A binder for this site on the HTH-type transcriptional regulator PuuR has to cover aromatic and sulfur-containing side chains while accommodating the charged groups, mostly acidic, that lie among them. Burying a carboxylate without a partner is costly, so packing and polar contacts must be solved together, across both helices and loops.

The target sequence is: MEANQLQKYIAERIRECRKEQNLSQEQLSNQAGLGVKAIQNIENMKYDFKIHTLERVLTALGMTVEDFFNFPLSNNSVPITTLIDNISDLSHTKKLKIISLFNEIVKNID

The starting binder is an antibody Fv: VH: QITLKESGPTLVKPTQTLTLTCTVSGFDVRYFEVHWIRQPPGKALEWLGVIFFFDIKLYNAAFMSRLTITKDNSKNQVVLTMNNMDPVDTATYYCARQGLTSKAFAYWGQGTLVTVSS VL: DIQMTQSPSSLSASVGDRVTITCKASQDIYNYLAWYQQKPGKAPKLLIYDASKLQTGVPDRFSGSGYGTDFTFTISSLQPEDIATYFCQQSRNYPWTFGQGTKLEIK

Co-folded model of the target and the binder:
């Protein structure tokens, strides 16, 4: 995965979830207890942000990490072998993207 | 303003391949999952499968051997392909999306009836 | 696969009645249970998710309760527009599965 692909995914997902709840960037910044331009900067990828900043944004959206990423593993019903098979069917490039995303999620749970 | 709409043939002959397209509006299929569900006339709904972010797919084992779900991100569409159709596959087919905070289908297409007969 | 069994399969009641429908899962699904309303020729409409949470825009005469394997859906005061079939659905395990439905009619 290219260096900013995970950040781009998170930024775009925040934008889409925010729009669905009819929130402006400023409204979400305020609800998250962040600076007035925080969401604008996150969505435009102005700089790297800390994981606790993401946690505040998700809390303001009323979403858990599970809601935001919404992968089969969070349902706890998908056998790991099924997930491996799904990943195995992907192109090499897509496999790298998925593996990188999971590694970043695991790395940042703490 | 979130909408999903199924399109494709309404009559298919036994052994033929069914292809259905779900066209969505109000969200980008790149960042949301889309499920396919069917309902045989007068019977319970049956979950067929889902396509997630990054084209991760999960299929109901009962249909897995003949079912393919793909995305066309440029058209904001999700495509269902089901091989070797049989009269028992006659059903209304729906595409659906979960709500942001629920493991439940908050958004449904209107459905399309597919009849499989000679 | 988790089987979802609804009771009763059909129900006839008067306007203003309290209506109760039950749903039993073949194994523990915690609170991963939703309720839908479906009118003839229409797609299902989500009413309740997480067993007891009311979907946005749904009247509060609809409610749900339960945890584990036994779940209850209630209409506190039946209205004429509530004529429909009602389904439960579990989302604990793939494949996600639905109950066979309860057809609700007005006397």

Binder residues are marked HC (heavy chain) or LC (light chain), and unmarked residues belong to the target. Numbering is sequential along each chain rather than by an antibody scheme. All structures here are predicted, and every effect is computed from them, not measured.

## Mutant 1

With HC Phe32 to Trp, HC Thr101 to Arg and LC Asn31 to Thr, predicted affinity is higher than that of the starting design. In CDR-H1, HC Trp32 keeps the packing against Arg13 and Glu16, reaches Cys17 and hydrogen-bonds to Glu16, as suits a larger ring with an NH donor. In CDR-H3, HC Arg101 trades threonine's contact with Met63 for hydrogen bonds to Gln21 and the backbone of Leu61 and Gly62. LC position 31 makes no lasting contact either way. The credit cannot be divided, and all three mutations enter the running best.

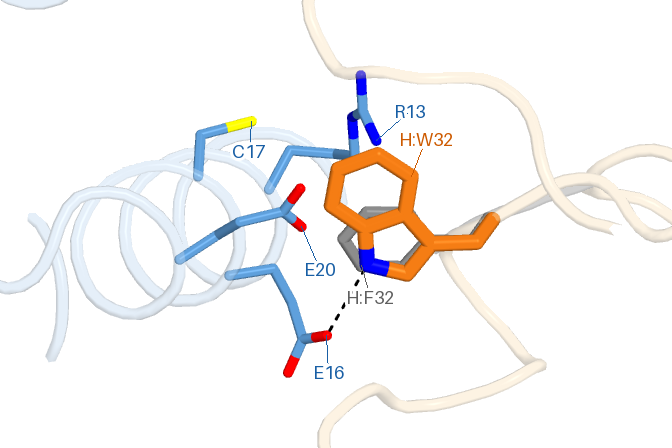
HC Phe32 to Trp, with the old side chain in gray, the new one in orange, and target Arg13, Glu16, Cys17 and Glu20 in blue. The close-ups each come from a single predicted structure, whose polar contacts are dashed; the text follows the consensus of the predictions, so the two can differ.

## Mutant 2

With HC Tyr31 to Phe, HC Phe53 to Tyr and LC Asn93 to His, the modelled association seems to deteriorate. Without its hydroxyl, the HC 31 ring stays against Tyr9, Glu12 and Arg13 but leaves Glu16. With an added hydroxyl, the HC 53 ring keeps Tyr9 and Phe71 but loses Phe69. LC position 93 only grazes the target, so the HC mutations are the likelier causes.

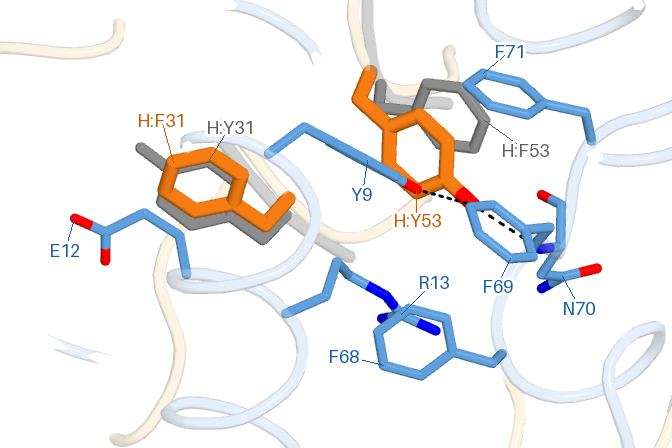
HC Tyr31 to Phe and HC Phe53 to Tyr, with target Tyr9, Glu12, Arg13, Phe69 and Phe71.

## Mutant 3

The mutations are HC Tyr31 to Phe, HC Glu33 to Gln and LC Arg92 to Lys, and the predicted outcome for binding is a decline. HC Gln33 adds a hydrogen bond to the Asn70 backbone, but losses elsewhere appear to outweigh it. HC Phe31 stops packing against Arg13, the shorter LC Lys92 gives up Asn76 and Ser77, and HC Trp32 slips off Cys17.

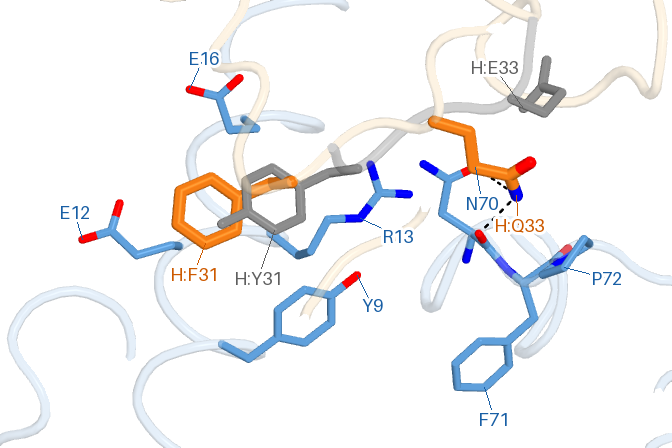
HC Tyr31 to Phe and HC Glu33 to Gln, with target Tyr9, Glu12, Arg13, Glu16 and Asn70.

## Mutant 4

With HC Phe54 to Ile, HC Leu58 to Ala and HC Arg101 to Pro in place, the antibody is expected to bind worse. Proline has no donor to replace arginine's hydrogen bonds and simply rests on Met63. The smaller CDR-H2 side chains also cover less: HC Ile54 loses target Leu101, and HC Ala58 loses Pro72. The whole binder shifts, giving up backbone hydrogen bonds from CDR-H1 to Arg13 and Glu16.

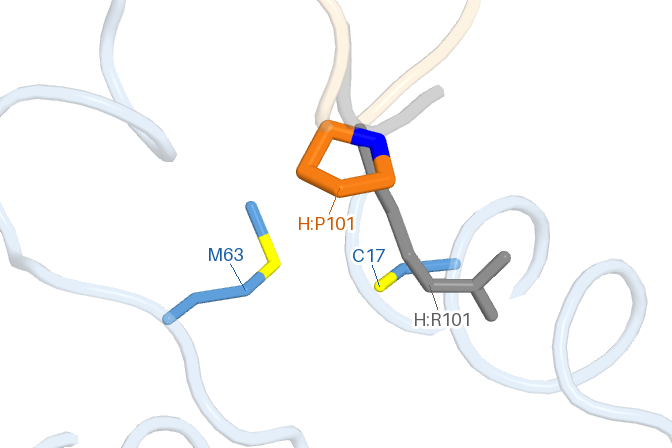
HC Arg101 to Pro near target Cys17 and Met63, with the old binder overlaid on the new pose.

## Mutant 5

After HC Trp32 to Tyr, HC Leu100 to Lys and LC Tyr32 to Val, the interface is predicted to be far less stable. The mutant cannot be placed reliably, so only the old contacts offer clues. HC Leu100 lies among Cys17, Glu20, Gln21 and Met63, where a charged lysine may be hard to bury despite the nearby acid. Losing the indole of HC Trp32, which also touches Cys17, could add to the damage.

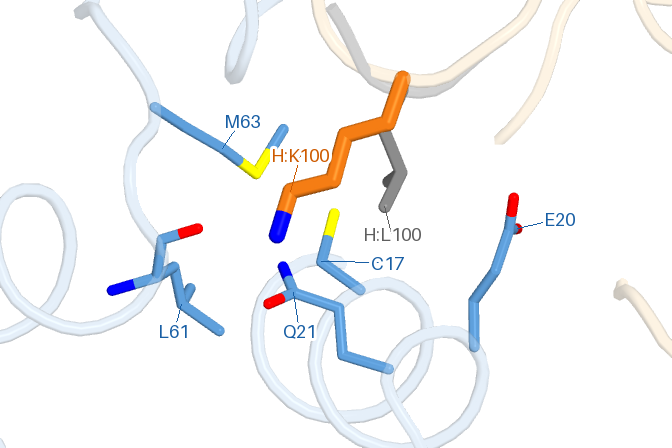
HC Leu100 to Lys, overlaid on the earlier pose, with target Cys17, Glu20, Gln21 and Met63.

## Mutant 6

Incorporating HC Phe27 to Trp, LC Tyr32 to Gln and LC Tyr94 to Thr is predicted to reduce affinity. In CDR-L3, the LC Tyr94 ring lies against Ser77 and Val78. Threonine instead hydrogen-bonds to Ser77, which may not repay the lost packing. HC Trp27 loses a marginal contact with Glu16, and LC position 32 has no steady partner before or after.

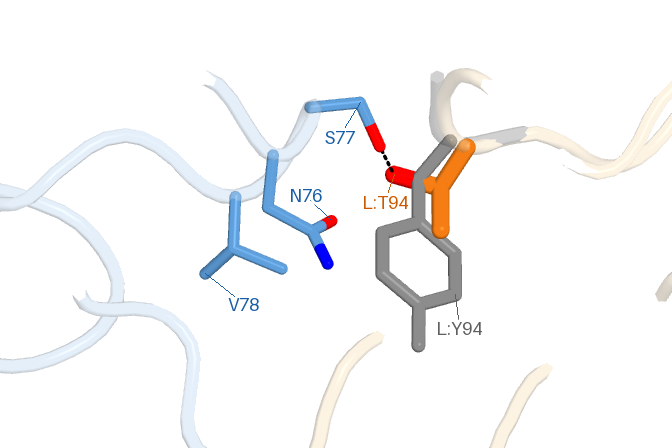
LC Tyr94 to Thr near target Asn76, Ser77 and Val78, with the old binder overlaid on the new pose.

## Mutant 7

For HC Tyr31 to Phe, HC Arg101 to Pro and LC Tyr30 to Gly, computed affinity is far lower than that of the running best. No dependable pose emerges. Proline again removes the donors that serve Gln21, Leu61 and Gly62, and phenylalanine removes a hydroxyl from a ring with charged neighbours. LC Tyr30 makes no lasting contact, though glycine might loosen its loop.

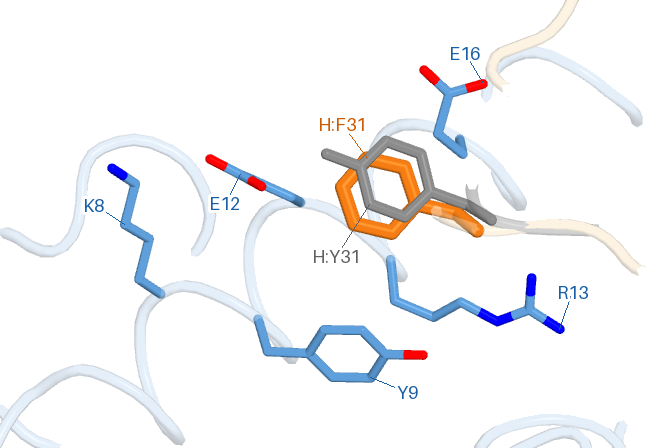
HC Tyr31 to Phe, with target Lys8, Tyr9, Glu12, Arg13 and Glu16.

## Mutant 8

With HC Tyr31 to Phe, HC Trp32 to Phe and LC Tyr32 to Lys, the predicted association weakens. HC Phe32 loses Cys17 and the hydrogen bond to Glu16, while HC Phe31 no longer packs against Arg13 or Glu16. LC Lys32 finds no partner, and the salt bridge from HC Lys103 to Glu66 disappears. Plain phenyl rings may suit this charged helix less well than rings with polar groups.

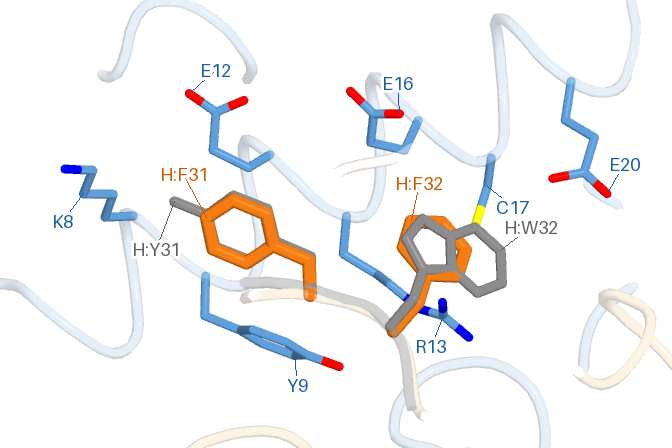
HC Tyr31 to Phe and HC Trp32 to Phe, with target Tyr9, Glu12, Arg13, Glu16 and Cys17.

## Mutant 9

This mutant carries HC Trp32 to Phe, HC Arg101 to Thr and HC Lys103 to Arg, and modelled binding declines. HC Arg103 preserves the salt bridge to Glu66. The other two mutations restore the starting residues and their sparser contacts, with HC Phe32 on Arg13 and Glu16 and HC Thr101 on Met63. This suggests that one or both HC mutations of mutant 1 matter.

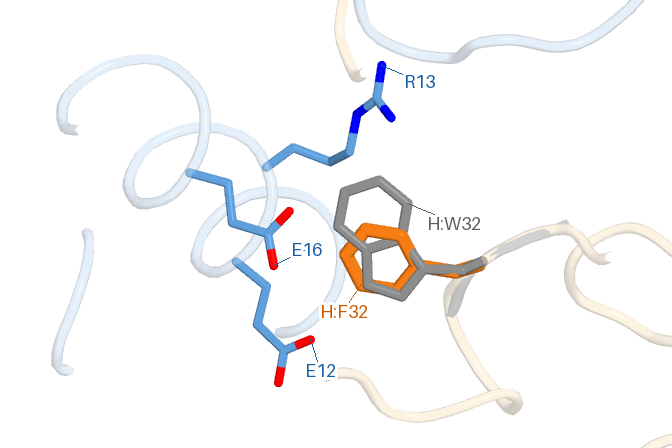
HC Trp32 to Phe near target Glu12, Arg13 and Glu16, with the old binder overlaid on the new pose.

## Mutant 10

With HC Leu58 to Met and HC Arg101 to Val in place, weaker binding is expected. HC Val101 touches Met63 and Asp67, but its side chain cannot hydrogen-bond as arginine's does. HC Met58 leaves leucine's place on Pro72 and Val78 and only brushes Asn86. Either loss could account for the result.

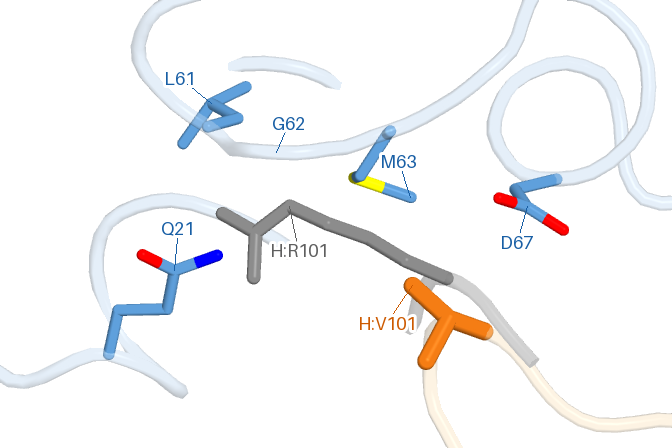
HC Arg101 to Val, with target Gln21, Leu61, Gly62, Met63 and Asp67.

## Mutant 11

After HC Asp28 to Ser and HC Ser102 to Gly, the modelled interface is more stable. HC Asp28 holds a negative charge close to Glu16. Serine removes that repulsion, keeps the backbone hydrogen bond and adds one from its side chain. HC Gly102 makes a backbone hydrogen bond to Asp67 where serine has no steady contact, perhaps because glycine lets the loop adjust. Although backbone bonds to Arg13 and Ser77 are lost elsewhere, both mutations join the running best.

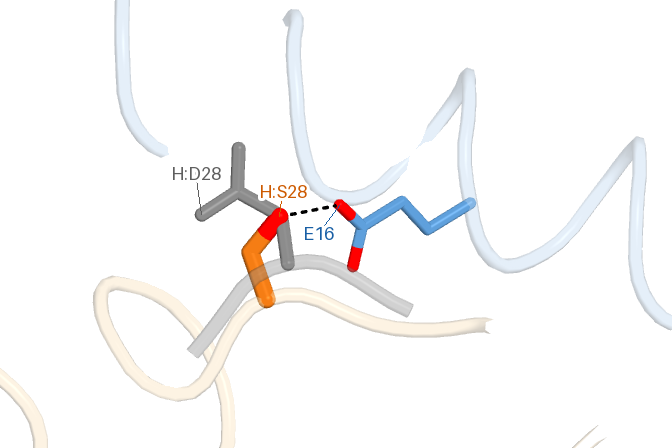
HC Asp28 to Ser beside target Glu16.

## Mutant 12

Incorporating HC Asp55 to His, HC Leu100 to Met and HC Arg101 to Leu lowers predicted affinity. HC Met100 keeps all of leucine's partners, and HC His55 loses only a faint contact with Asn86. The clearest change is at HC Leu101, which exchanges arginine's polar network for packing against Met63. The side-chain bond from HC Ser28 to Glu16 also goes.

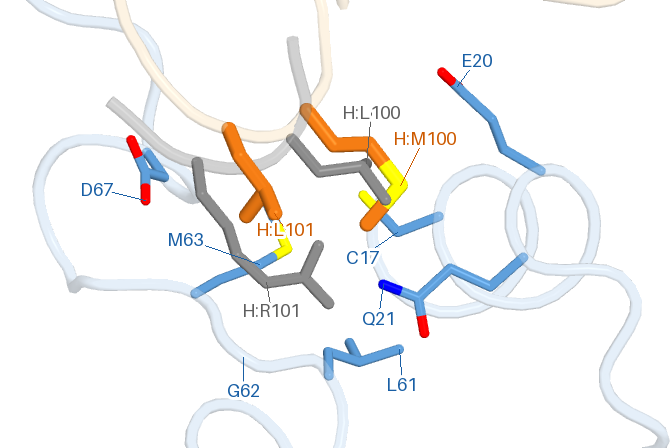
HC Leu100 to Met and HC Arg101 to Leu, with target Cys17, Glu20, Gln21, Gly62 and Met63.

## Mutant 13

For HC Trp32 to Asp, HC Lys103 to His and HC Tyr107 to Arg, predicted affinity falls far below that of the running best. The pose is too uncertain to read. Aspartate would remove the ring lying on Arg13, Glu16 and Cys17 and put a like charge near Glu16, a plausible double penalty. The contacts of HC Tyr107 with Glu20 and HC Lys103 with Glu66 are also at stake.

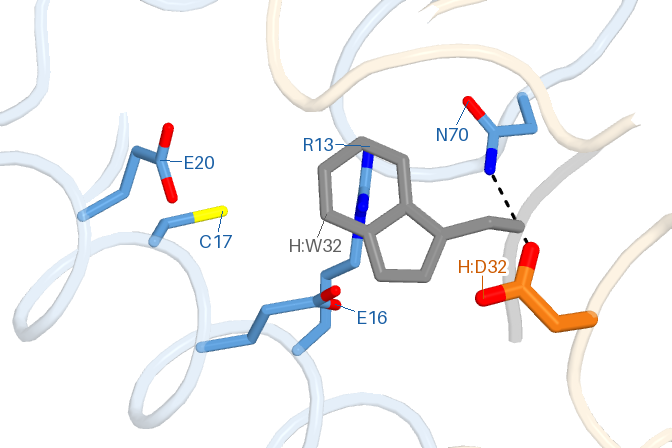
HC Trp32 to Asp, with target Arg13, Glu16, Cys17 and Glu20.

## Mutant 14

With HC Arg101 to Ser and LC Tyr32 to Arg, the computed association seems to deteriorate. LC Tyr32, which in the running best now packs against and hydrogen-bonds to Glu66, gives way to a salt bridge. HC Ser101 bonds to Asp67 and the Gly62 backbone but misses Gln21 and Leu61. The new contacts look reasonable, yet apparently do not replace the reach of the old arginine, the ring of the old tyrosine, or both.

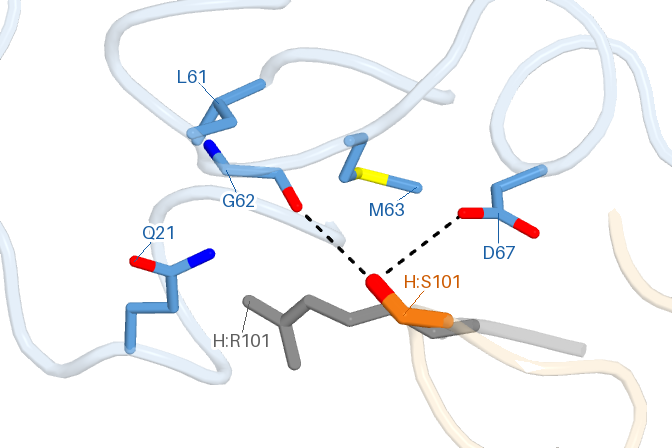
HC Arg101 to Ser, with target Gln21, Leu61, Gly62 and Asp67.

## Mutant 15

The mutations are HC Phe54 to Pro, LC Arg92 to Tyr and LC Pro95 to Ile, and the predicted outcome for binding is an improvement. The contacts do not readily explain it. HC Pro54 gives up Met1, Gln5 and Ile98, LC Tyr92 loses a backbone bond to Asn75, and none of the new residues steadily touches the target. Nearby, HC Phe52 gains Asn70 and LC Tyr94 gains Pro72, so the proline changes may reshape the loops, although HC Leu58 and HC Lys103 lose packing. All three mutations are carried forward.

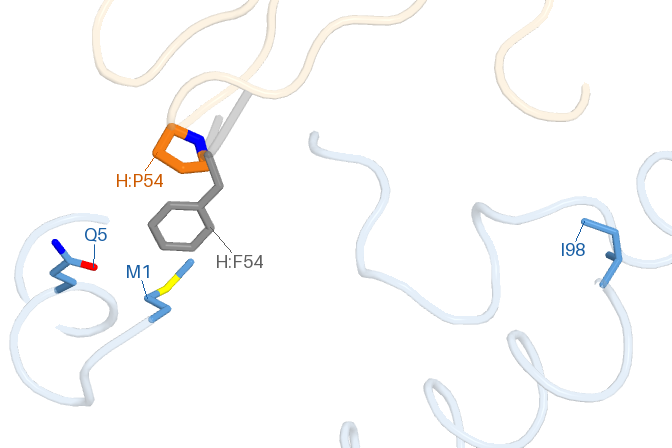
HC Phe54 to Pro, with target Met1, Gln5 and Ile98.

## Mutant 16

With HC Tyr31 to Lys and HC Phe52 to Leu in place, the antibody is expected to bind far worse, and it has no trustworthy pose. In the running best, HC Tyr31 covers Tyr9, Glu12 and Arg13, while HC Phe52 covers Asn70, Phe71 and Pro72. Neither replacement offers a flat ring, so two separate patches probably lose packing at once.

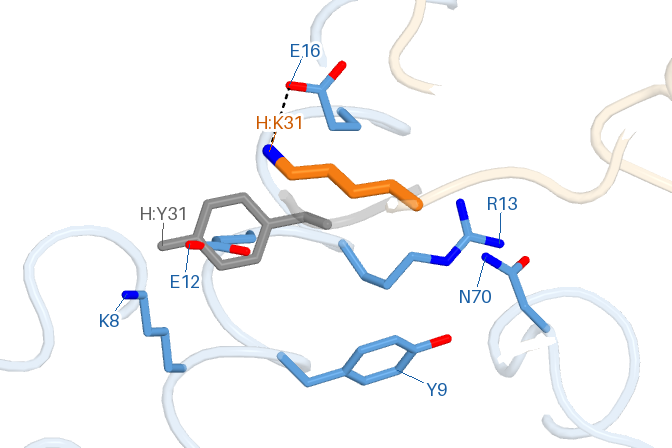
HC Tyr31 to Lys, with target Lys8, Tyr9, Glu12 and Arg13.

## Mutant 17

After HC Glu33 to Ser, HC Phe53 to Tyr and HC Lys103 to Glu, the predicted interface is far less stable. With no reliable placement, the reasons are conjecture. Serine may be too short to keep the bond to Asn70, tyrosine brings a hydroxyl to the aromatic contact with Tyr9 and Phe71, and glutamate would set a negative charge near Glu66.

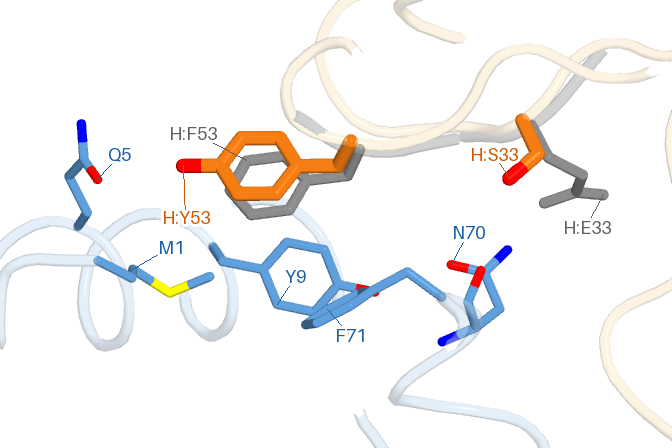
HC Phe53 to Tyr and HC Glu33 to Ser, overlaid on the earlier pose, with target Tyr9, Asn70 and Phe71.

## What the predictions favor

The best design overall is mutant 15, which also carries the mutations of mutants 1 and 11. Its interface is confidently modelled, and it is predicted to bind far better than the starting design.

Its sequence is: VH: QITLKESGPTLVKPTQTLTLTCTVSGFSVRYWEVHWIRQPPGKALEWLGVIFFPDIKLYNAAFMSRLTITKDNSKNQVVLTMNNMDPVDTATYYCARQGLRGKAFAYWGQGTLVTVSS VL: DIQMTQSPSSLSASVGDRVTITCKASQDIYTYLAWYQQKPGKAPKLLIYDASKLQTGVPDRFSGSGYGTDFTFTISSLQPEDIATYFCQQSYNYIWTFGQGTKLEIK

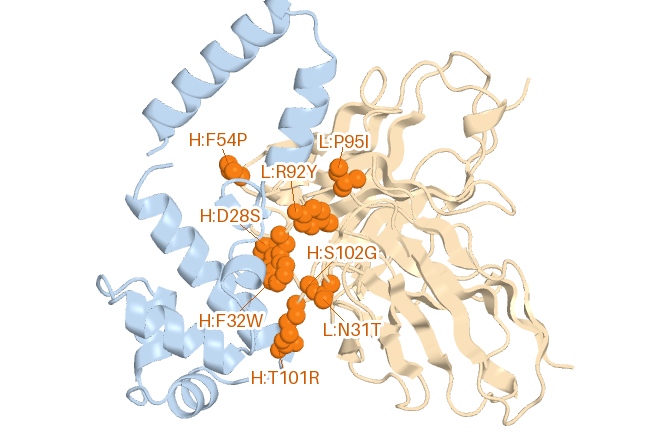
The final complex, with the target in pale blue, the binder in pale orange and the side chains that differ from the start as orange spheres.

The heavy chain carries most of the interface. Because no mutation is tested alone, the preferences at single positions are inferences. Along the helix from Tyr9 to Cys17, the predictions favor aromatic rings with polar groups, HC Tyr31 and HC Trp32, and a small neutral donor, HC Ser28, beside Glu16. In CDR-H3 they favor nonpolar HC Leu100 against Cys17 and Met63, the long donor HC Arg101 reaching Gln21 and the Leu61 and Gly62 backbone, and HC Gly102 next to Asp67. HC Arg97 and HC Tyr107 partner Glu20, and LC Tyr32 partners Glu66. The loop from Asn70 to Pro72 is held by the rings of HC Phe52, HC Phe53 and LC Tyr94 and by a hydrogen bond from HC Glu33.

The predictions disfavor acidic side chains near Glu16 or Glu66, a charge at HC 100, and the loss of rings at HC 31, HC 32, HC 52 or LC 94. Even subtle swaps, such as phenylalanine at HC 31 or tyrosine at HC 53, appear only in mutants predicted to bind worse, as does every replacement tried for HC Arg101.